Biochemist: The target is a Rap1a immunity protein domain-containing protein from Gammaproteobacteria: MKVSKVILIVGMFFLFTNQVNALSVSNYKKLKKDDFSILKTHVNGVGQGIGWGNTLVENRLKQKLYCSPQKIALNAGNFITIIDTEIESGNWENTDPIELILIIGLEKTFPCE

The starting antibody Fv, numbered sequentially along each chain, is: VH: EVQLVQSGPELKKPGASVKVSCKASGYTYTDYSINWVRQAPGQGLEWMGWIDFFNGETTYADDFKGRFVFSLDTSVSTAYLQISSLKAEDTAVYYCERTGSYHNWGQGTLVTVSS VL: DIQVTQSPSSLSASVGDRVTITCITSTDAGTWLNWYQQKPGKVPKLLISGASYLRPGVPSRFSGSGSGTDFTLTISSLQPEDVATYYCLQIDTDVDTFGQGTKVEIK

Predicted starting complex, target first:
Amino acid sequence: MKVSKVILIVGMFFLFTNQVNALSVSNYKKLKKDDFSILKTHVNGVGQGIGWGNTLVENRLKQKLYCSPQKIALNAGNFITIIDTEIESGNWENTDPIELILIIGLEKTFPCE
Amino acid sequence: EVQLVQSGPELKKPGASVKVSCKASGYTYTDYSINWVRQAPGQGLEWMGWIDFFNGETTYADDFKGRFVFSLDTSVSTAYLQISSLKAEDTAVYYCERTGSYHNWGQGTLVTVSS
Amino acid sequence: DIQVTQSPSSLSASVGDRVTITCITSTDAGTWLNWYQQKPGKVPKLLISGASYLRPGVPSRFSGSGSGTDFTLTISSLQPEDVATYYCLQIDTDVDTFGQGTKVEIK
Repeated sequence: MKVSKVILIVGMFFLFTNQVNALSVSNYKKLKKDDFSILKTHVNGVGQGIGWGNTLVENRLKQKLYCSPQKIALNAGNFITIIDTEIESGNWENTDPIELILIIGLEKTFPCE
Repeated sequence: EVQLVQSGPELKKPGASVKVSCKASGYTYTDYSINWVRQAPGQGLEWMGWIDFFNGETTYADDFKGRFVFSLDTSVSTAYLQISSLKAEDTAVYYCERTGSYHNWGQGTLVTVSS
Repeated sequence: DIQVTQSPSSLSASVGDRVTITCITSTDAGTWLNWYQQKPGKVPKLLISGASYLRPGVPSRFSGSGSGTDFTLTISSLQPEDVATYYCLQIDTDVDTFGQGTKVEIK
């Protein structure tokens, strides 16, 4: 009985949370067809967060993961293009998270040298 | 206000071509993908494929590879379905569907192919 | 080569009845299944996204459930305006697939 109450409460808690999880390649492709505006919002949030992380790493470690053009603000369209290019390379599985794919794609697109 | 307005009905002979338009208004064209759906008279819905309004990426279901071509004219926020070498079995209503935060359907375009 | 099978193909029920329509997919869809309503002479309308998410403006008597390969659309109390054909759509990474439809009529 006590274990059943705990399982029920946890189950109800998950029903009421707005969870943001890593997005697989397969679900990324499905969202492109079913709800592109949700995909765009998710990818933009992830990409902007990565950008701020890159700035903080530079400040603290004097190195960057990638070196974007100074006069160009990256947007959802840029991030989607980078993700799509990286998926097309064929080195990724359908279960792989697009958030990691974006980081790797940013490093390849904007190398620091 | 969100609207998808399709071109009017078409009567064609076998072997001809037709181009159905689907004009989107009331929102940013880069926020949407367009699905194309066919419904033959008295039949169910068939998913034909989609086109990404953002980058023009397309996918076609197997039965629609070849004679069916999706395209965009972003300057007028319009998606197109072109069907070449029309056959009698292409007689159907063709719908466009916008996907995104809202799913909106065009009113449908009846294409009739008869000799 | 995805197959999506709805049952029943048609049904007739009385106003106020509970109506259940099932959709079985040949591949694991997770929760990537939508439900559409098409009233006679009208364009299709999205009722439910992601197996169970009720779209804004859809009456609360509609609900969806299921995951994997088995999905259900329920109308808790059938109304006259619910006379329609109902379709499920499986969303896959490449192509999407409609079920054959379920025609709902009033006795």

Structural biologist: All structures and binding outcomes here are computed, not measured.

Biochemist: Take light isoleucine 91 to glutamate with light aspartate 96 to tyrosine. Is predicted binding stronger or weaker?

Structural biologist: Far weaker. In the starting design, our reference, these CDR-L3 residues both reach the target: Ile91 rests against its Lys30 and Asp34, and Asp96 forms a salt bridge with its Lys33. The variant has no reliable pose, and either replacement could be responsible.

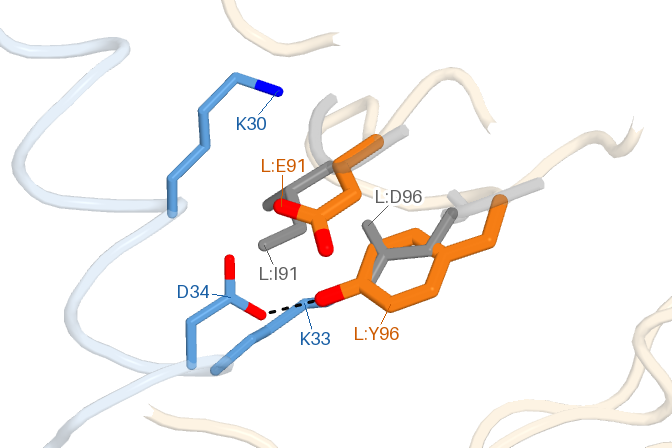
Light isoleucine 91 to glutamate and aspartate 96 to tyrosine near target Lys30, Lys33 and Asp34, with old side chains gray, new ones orange and target residues blue. The close-ups each come from a single predicted structure, whose polar contacts are dashed; only those that persist from model to model count as bonds in the text.

Biochemist: Is the antibody a worse binder after heavy threonine 99 to arginine, in CDR-H3?

Structural biologist: Yes, it is predicted to bind far worse. Thr99 hydrogen-bonds to the target's Lys33 backbone and touches Asp34. Arginine may be hard to accommodate in this design, but no dependable pose shows why.

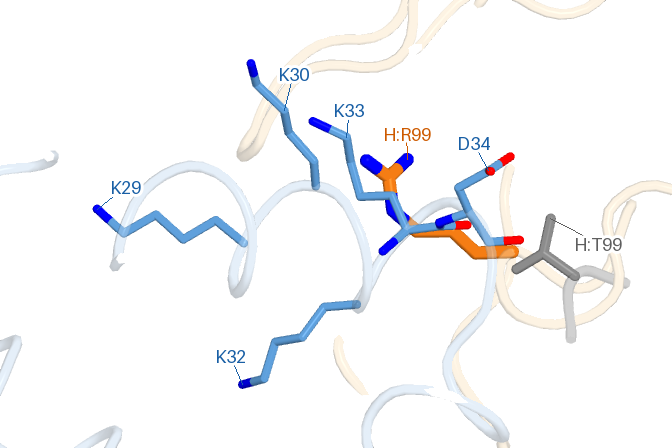
Heavy threonine 99 to arginine, overlaid on the earlier pose near target Lys33 and Asp34.

Biochemist: How does heavy threonine 30 to valine with light tryptophan 32 to aspartate rank?

Structural biologist: Far below the reference in predicted binding, with no settled pose. Thr30 has no steady contact, whereas Trp32 in CDR-L1 hydrogen-bonds to target Asn27 and covers Lys30 and Leu31. Losing that broad ring is the likelier cause.

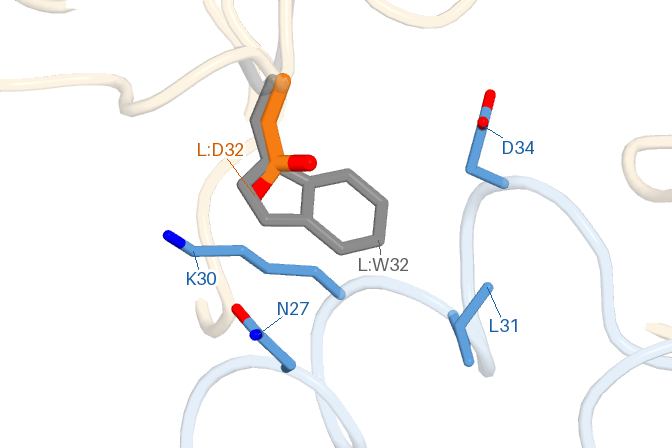
Light tryptophan 32 to aspartate, overlaid on the earlier pose near target Asn27, Lys30 and Leu31.

Biochemist: Would heavy phenylalanine 54 to alanine with light aspartate 96 to glutamate tighten or loosen the grip?

Structural biologist: Loosen it greatly, the prediction says. Phe54 in CDR-H2 lies against target Gly77. Alanine removes the ring, while glutamate lengthens the partner of target Lys33. Without a credible pose, either could matter.

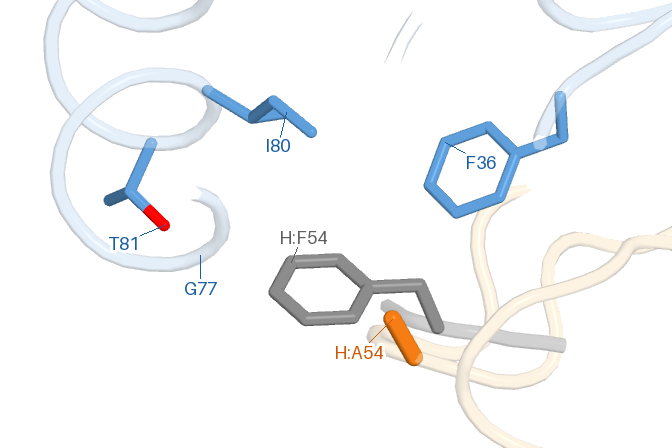
Heavy phenylalanine 54 to alanine, overlaid on the earlier pose near target Phe36 and Gly77.

Biochemist: Is light aspartate 96 to serine worth synthesizing for tighter binding?

Structural biologist: No, it is predicted to bind worse, and its pose is uncertain. Short, neutral serine cannot keep the salt bridge to target Lys33, which may matter in this design.

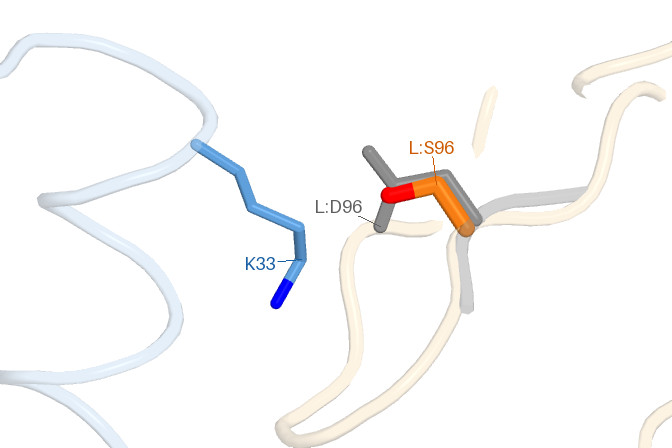
Light aspartate 96 to serine near target Lys33.

Biochemist: Stronger or weaker with light isoleucine 91 to valine and threonine 93 to aspartate?

Structural biologist: Stronger in the prediction, so this becomes the reference. Val91 keeps the contacts with target Lys30 and Asp34. Thr93 only touches target Ser26, whereas Asp93 hydrogen-bonds to Ser26 and Asn94 and lies against Lys29 and Lys30. An acid plausibly suits those lysines, though neither replacement is tested alone.

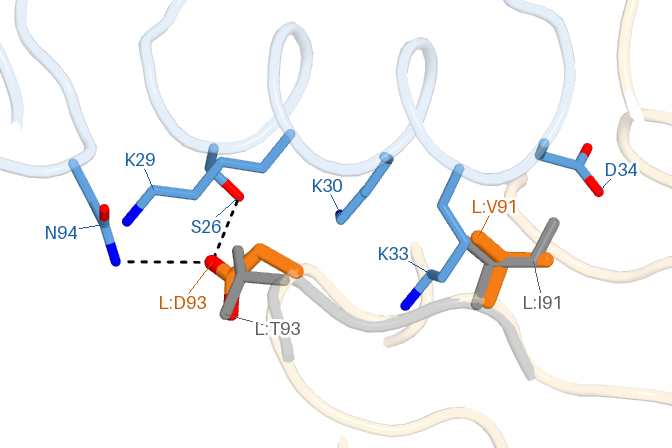
Light isoleucine 91 to valine and threonine 93 to aspartate near target Ser26, Lys29, Lys30, Asp34 and Asn94.

Biochemist: Does heavy aspartate 52 to leucine, in CDR-H2, make a worse binder?

Structural biologist: No, it is predicted to bind better and is carried forward. Asp52 pairs with target Lys32 but sits near the like-charged Asp84. Leucine nestles against Lys32 and Phe36. Nonpolar contact and less repulsion seem to outweigh the lost salt bridge.

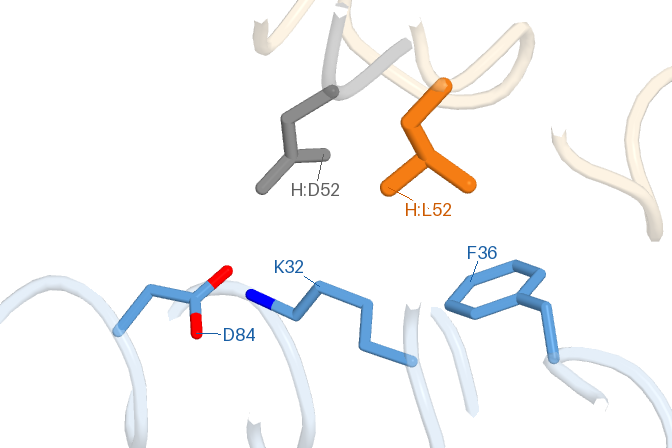
Heavy aspartate 52 to leucine near target Lys32, Phe36 and Asp84.

Biochemist: Where does heavy leucine 52 to serine with threonine 99 to tyrosine rank?

Structural biologist: Far below the reference, as modelled. Ser52 gives up leucine's contacts, and Tyr99 touches target Lys33 and Asp34 without threonine's backbone hydrogen bond. Light Asp94 also loses its bond to the Lys33 backbone. The damage may be shared.

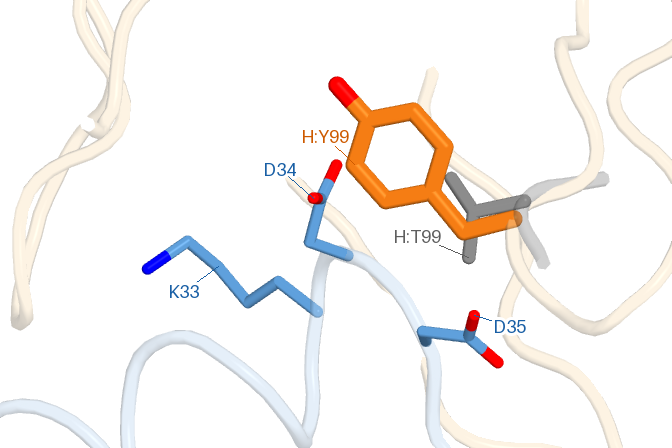
Heavy threonine 99 to tyrosine near target Lys33, Asp34 and Asp35.

Biochemist: Would heavy serine 33 to proline, in CDR-H1, tighten or loosen the grip?

Structural biologist: Neither, by the prediction, so the reference stays. A hydrogen bond to the target's Lys32 backbone gives way to proline's contact with Phe36, apparently an even trade.

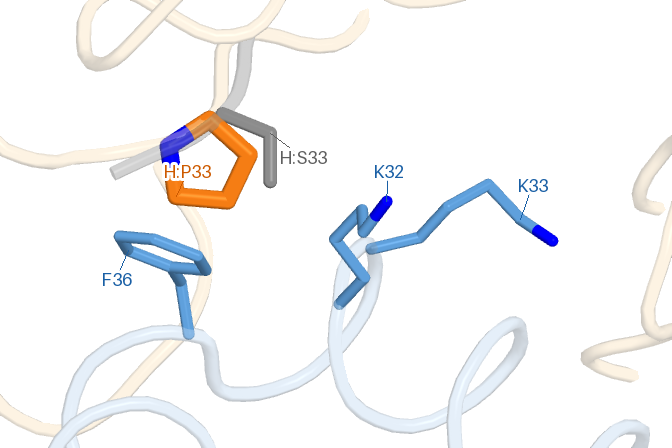
Heavy serine 33 to proline near target Lys32 and Phe36.

Biochemist: Is light aspartate 94 to glutamate with aspartate 96 to asparagine worth making?

Structural biologist: Probably not; predicted binding looks unchanged. Glu94 swaps a backbone hydrogen bond to target Lys33 for a salt bridge with Lys29, and Asn96 only grazes Lys33. Light Asp93 picks up the backbone bond and pairs with target Lys30, perhaps compensating. So the charge at 96 is dispensable here.

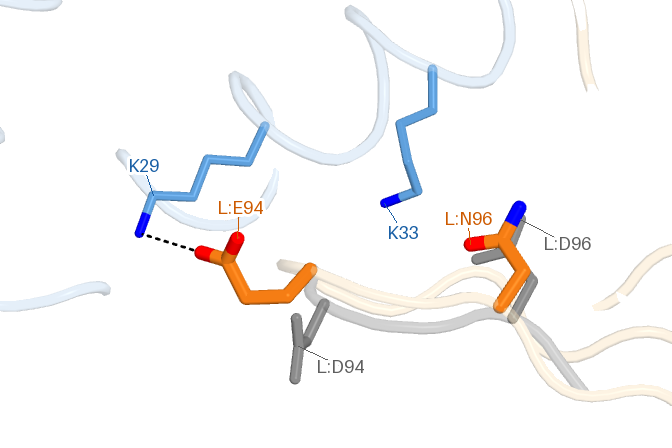
Light aspartate 94 to glutamate and aspartate 96 to asparagine near target Lys29 and Lys33.

Biochemist: Stronger or weaker with heavy leucine 52 to tryptophan and light aspartate 93 to tyrosine?

Structural biologist: Predicted weaker. Trp52 adds contact with target Ile80, but heavy Phe54 loses touch with Phe36, possibly through crowding. Tyr93 drops the hydrogen bonds to target Ser26 and Asn94. The two effects cannot be separated.

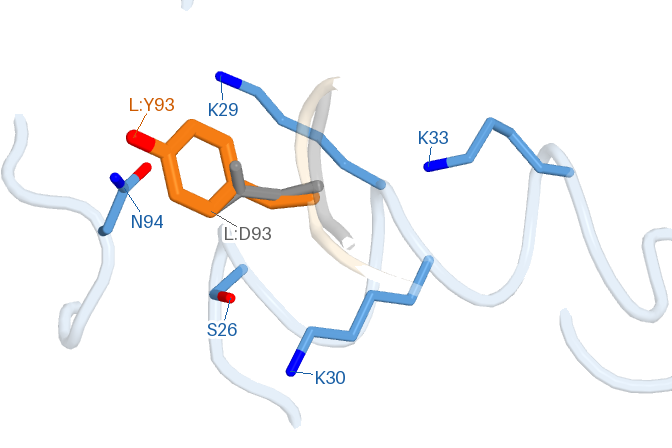
Light aspartate 93 to tyrosine near target Ser26, Lys29 and Asn94.

Biochemist: Is it a worse binder after heavy threonine 99 to glutamate?

Structural biologist: Yes, worse in the model. Glutamate trades the hydrogen bond to the target's Lys33 backbone for one to Phe36's, but brings negative charge beside Asp34 and Asp35. Repulsion is a plausible cost.

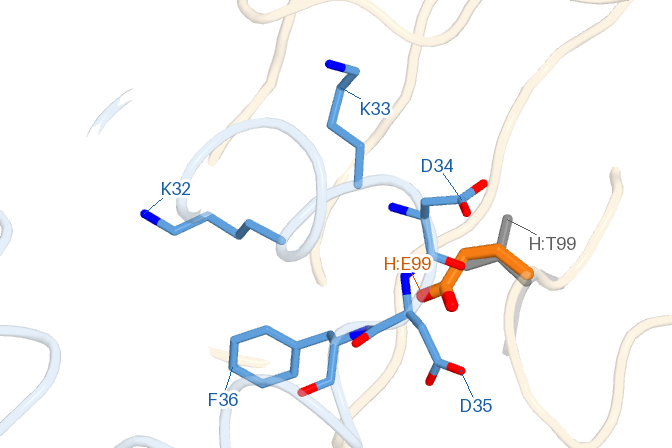
Heavy threonine 99 to glutamate near target Asp34, Asp35 and Phe36, with the old binder overlaid on the new pose.

Biochemist: How does heavy tyrosine 32 to leucine with serine 33 to proline rank?

Structural biologist: Below the reference in predicted binding. Pro33 again meets target Phe36 and is neutral alone, so suspicion falls on Leu32 or the combination. Tyr32 only brushes Phe36 and leucine has no steady contact, so the contacts explain little.

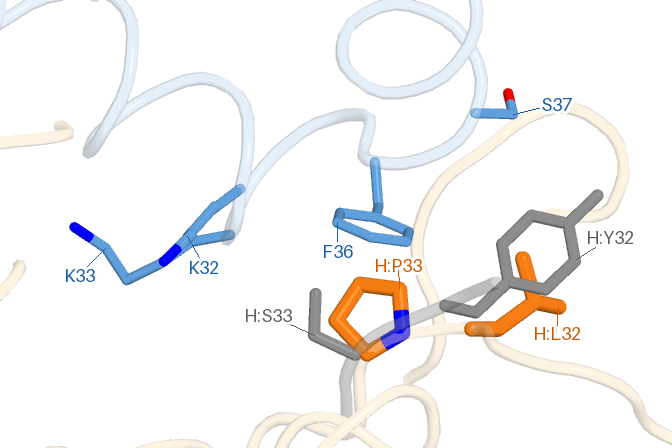
Heavy tyrosine 32 to leucine and serine 33 to proline near target Lys32 and Phe36.

Biochemist: Would light aspartate 94 to glutamate alone tighten or loosen the grip?

Structural biologist: Neither, most likely. Glu94 again reaches target Lys29, while light Asp93 takes over the backbone bond to Lys33 and pairs with Lys30, losing some packing. The loop seems merely to redistribute its contacts.

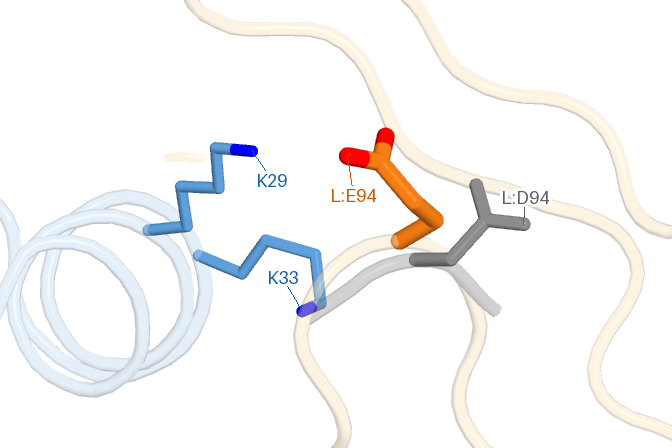
Light aspartate 94 to glutamate near target Lys29 and Lys33.

Biochemist: Is light aspartate 93 to tryptophan worth synthesizing?

Structural biologist: Probably not; computed binding is about the same. Tryptophan loses the bonds to target Ser26 and Asn94, but leans on Lys29 and takes over light Asp94's backbone bond to Lys33. An acid at 93 appears optional.

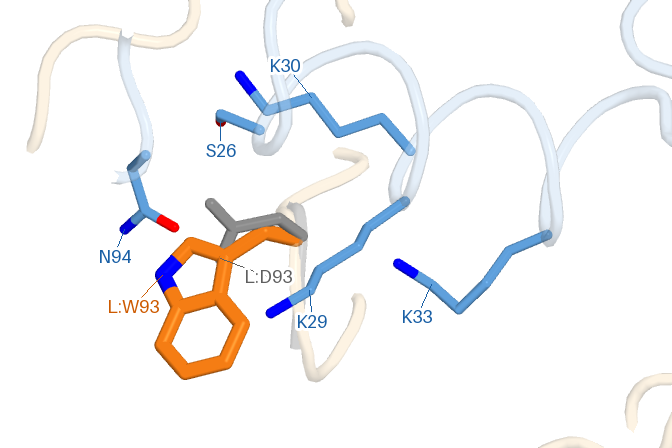
Light aspartate 93 to tryptophan near target Ser26, Lys29 and Lys33, with the old binder overlaid on the new pose.

Biochemist: Stronger or weaker with heavy threonine 99 to arginine and serine 101 to arginine?

Structural biologist: Predicted stronger, making this the reference. Arg99 exchanges the hydrogen bond to the target's Lys33 backbone for a salt bridge with Asp34. Arg101, like serine, only skims target Asp35, and heavy Asp31 and Phe54 gain contacts. Positive charge may suit this acidic patch, but Arg99 alone fares badly in the starting design, so its value seems to depend on Arg101 or the intervening replacements.

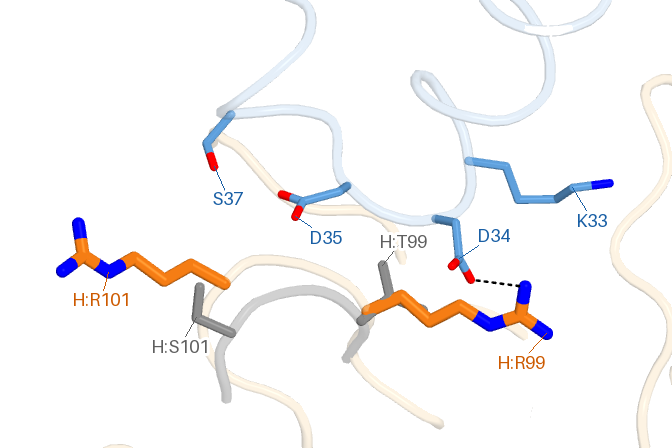
Heavy threonine 99 to arginine and serine 101 to arginine near target Asp34, Asp35 and Ser37, with the old binder overlaid on the new pose.

Biochemist: Which design is best overall?

Structural biologist: That one, combining light Val91 and Asp93 with heavy Leu52, Arg99 and Arg101. It is predicted to bind far better than the start, with a moderately confident interface: VH: EVQLVQSGPELKKPGASVKVSCKASGYTYTDYSINWVRQAPGQGLEWMGWILFFNGETTYADDFKGRFVFSLDTSVSTAYLQISSLKAEDTAVYYCERRGRYHNWGQGTLVTVSS VL: DIQVTQSPSSLSASVGDRVTITCITSTDAGTWLNWYQQKPGKVPKLLISGASYLRPGVPSRFSGSGSGTDFTLTISSLQPEDVATYYCLQVDDDVDTFGQGTKVEIK

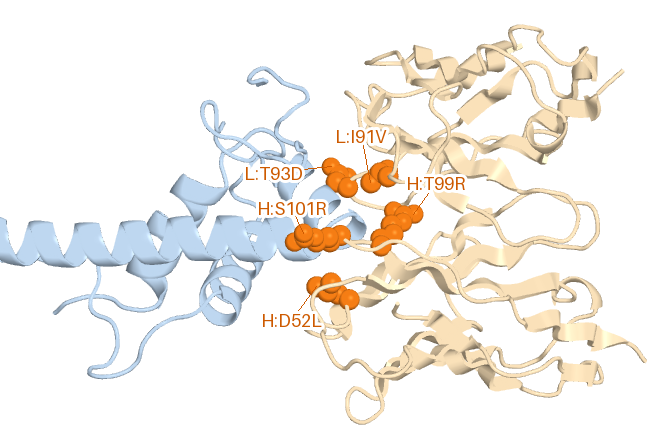
The final complex, with the target pale blue, the binder pale orange and side chains differing from the start as orange spheres.

Biochemist: What does this target want from a binder?

Structural biologist: The predictions favor acids facing its lysines: light Asp96 at Lys33, heavy Glu57 at Lys32 and heavy Asp31 at Lys40. The light backbone at 92 to 94 also holds Lys33, while the side chains at 93 and 94 allow some variety. Aromatic rings at light 32, heavy 50 and heavy 54 cover the target's surface, with medium nonpolar side chains at light 91 and at heavy 52, beside target Phe36. Arginine at heavy 99 suits target Asp34 in the final setting, alongside Arg101.

They disfavor acids at heavy 52 and 99, near the target's own aspartates, and serine at light 96. Removing the rings at light 32, heavy 32 or heavy 54 also looks risky, although that evidence comes only from paired replacements.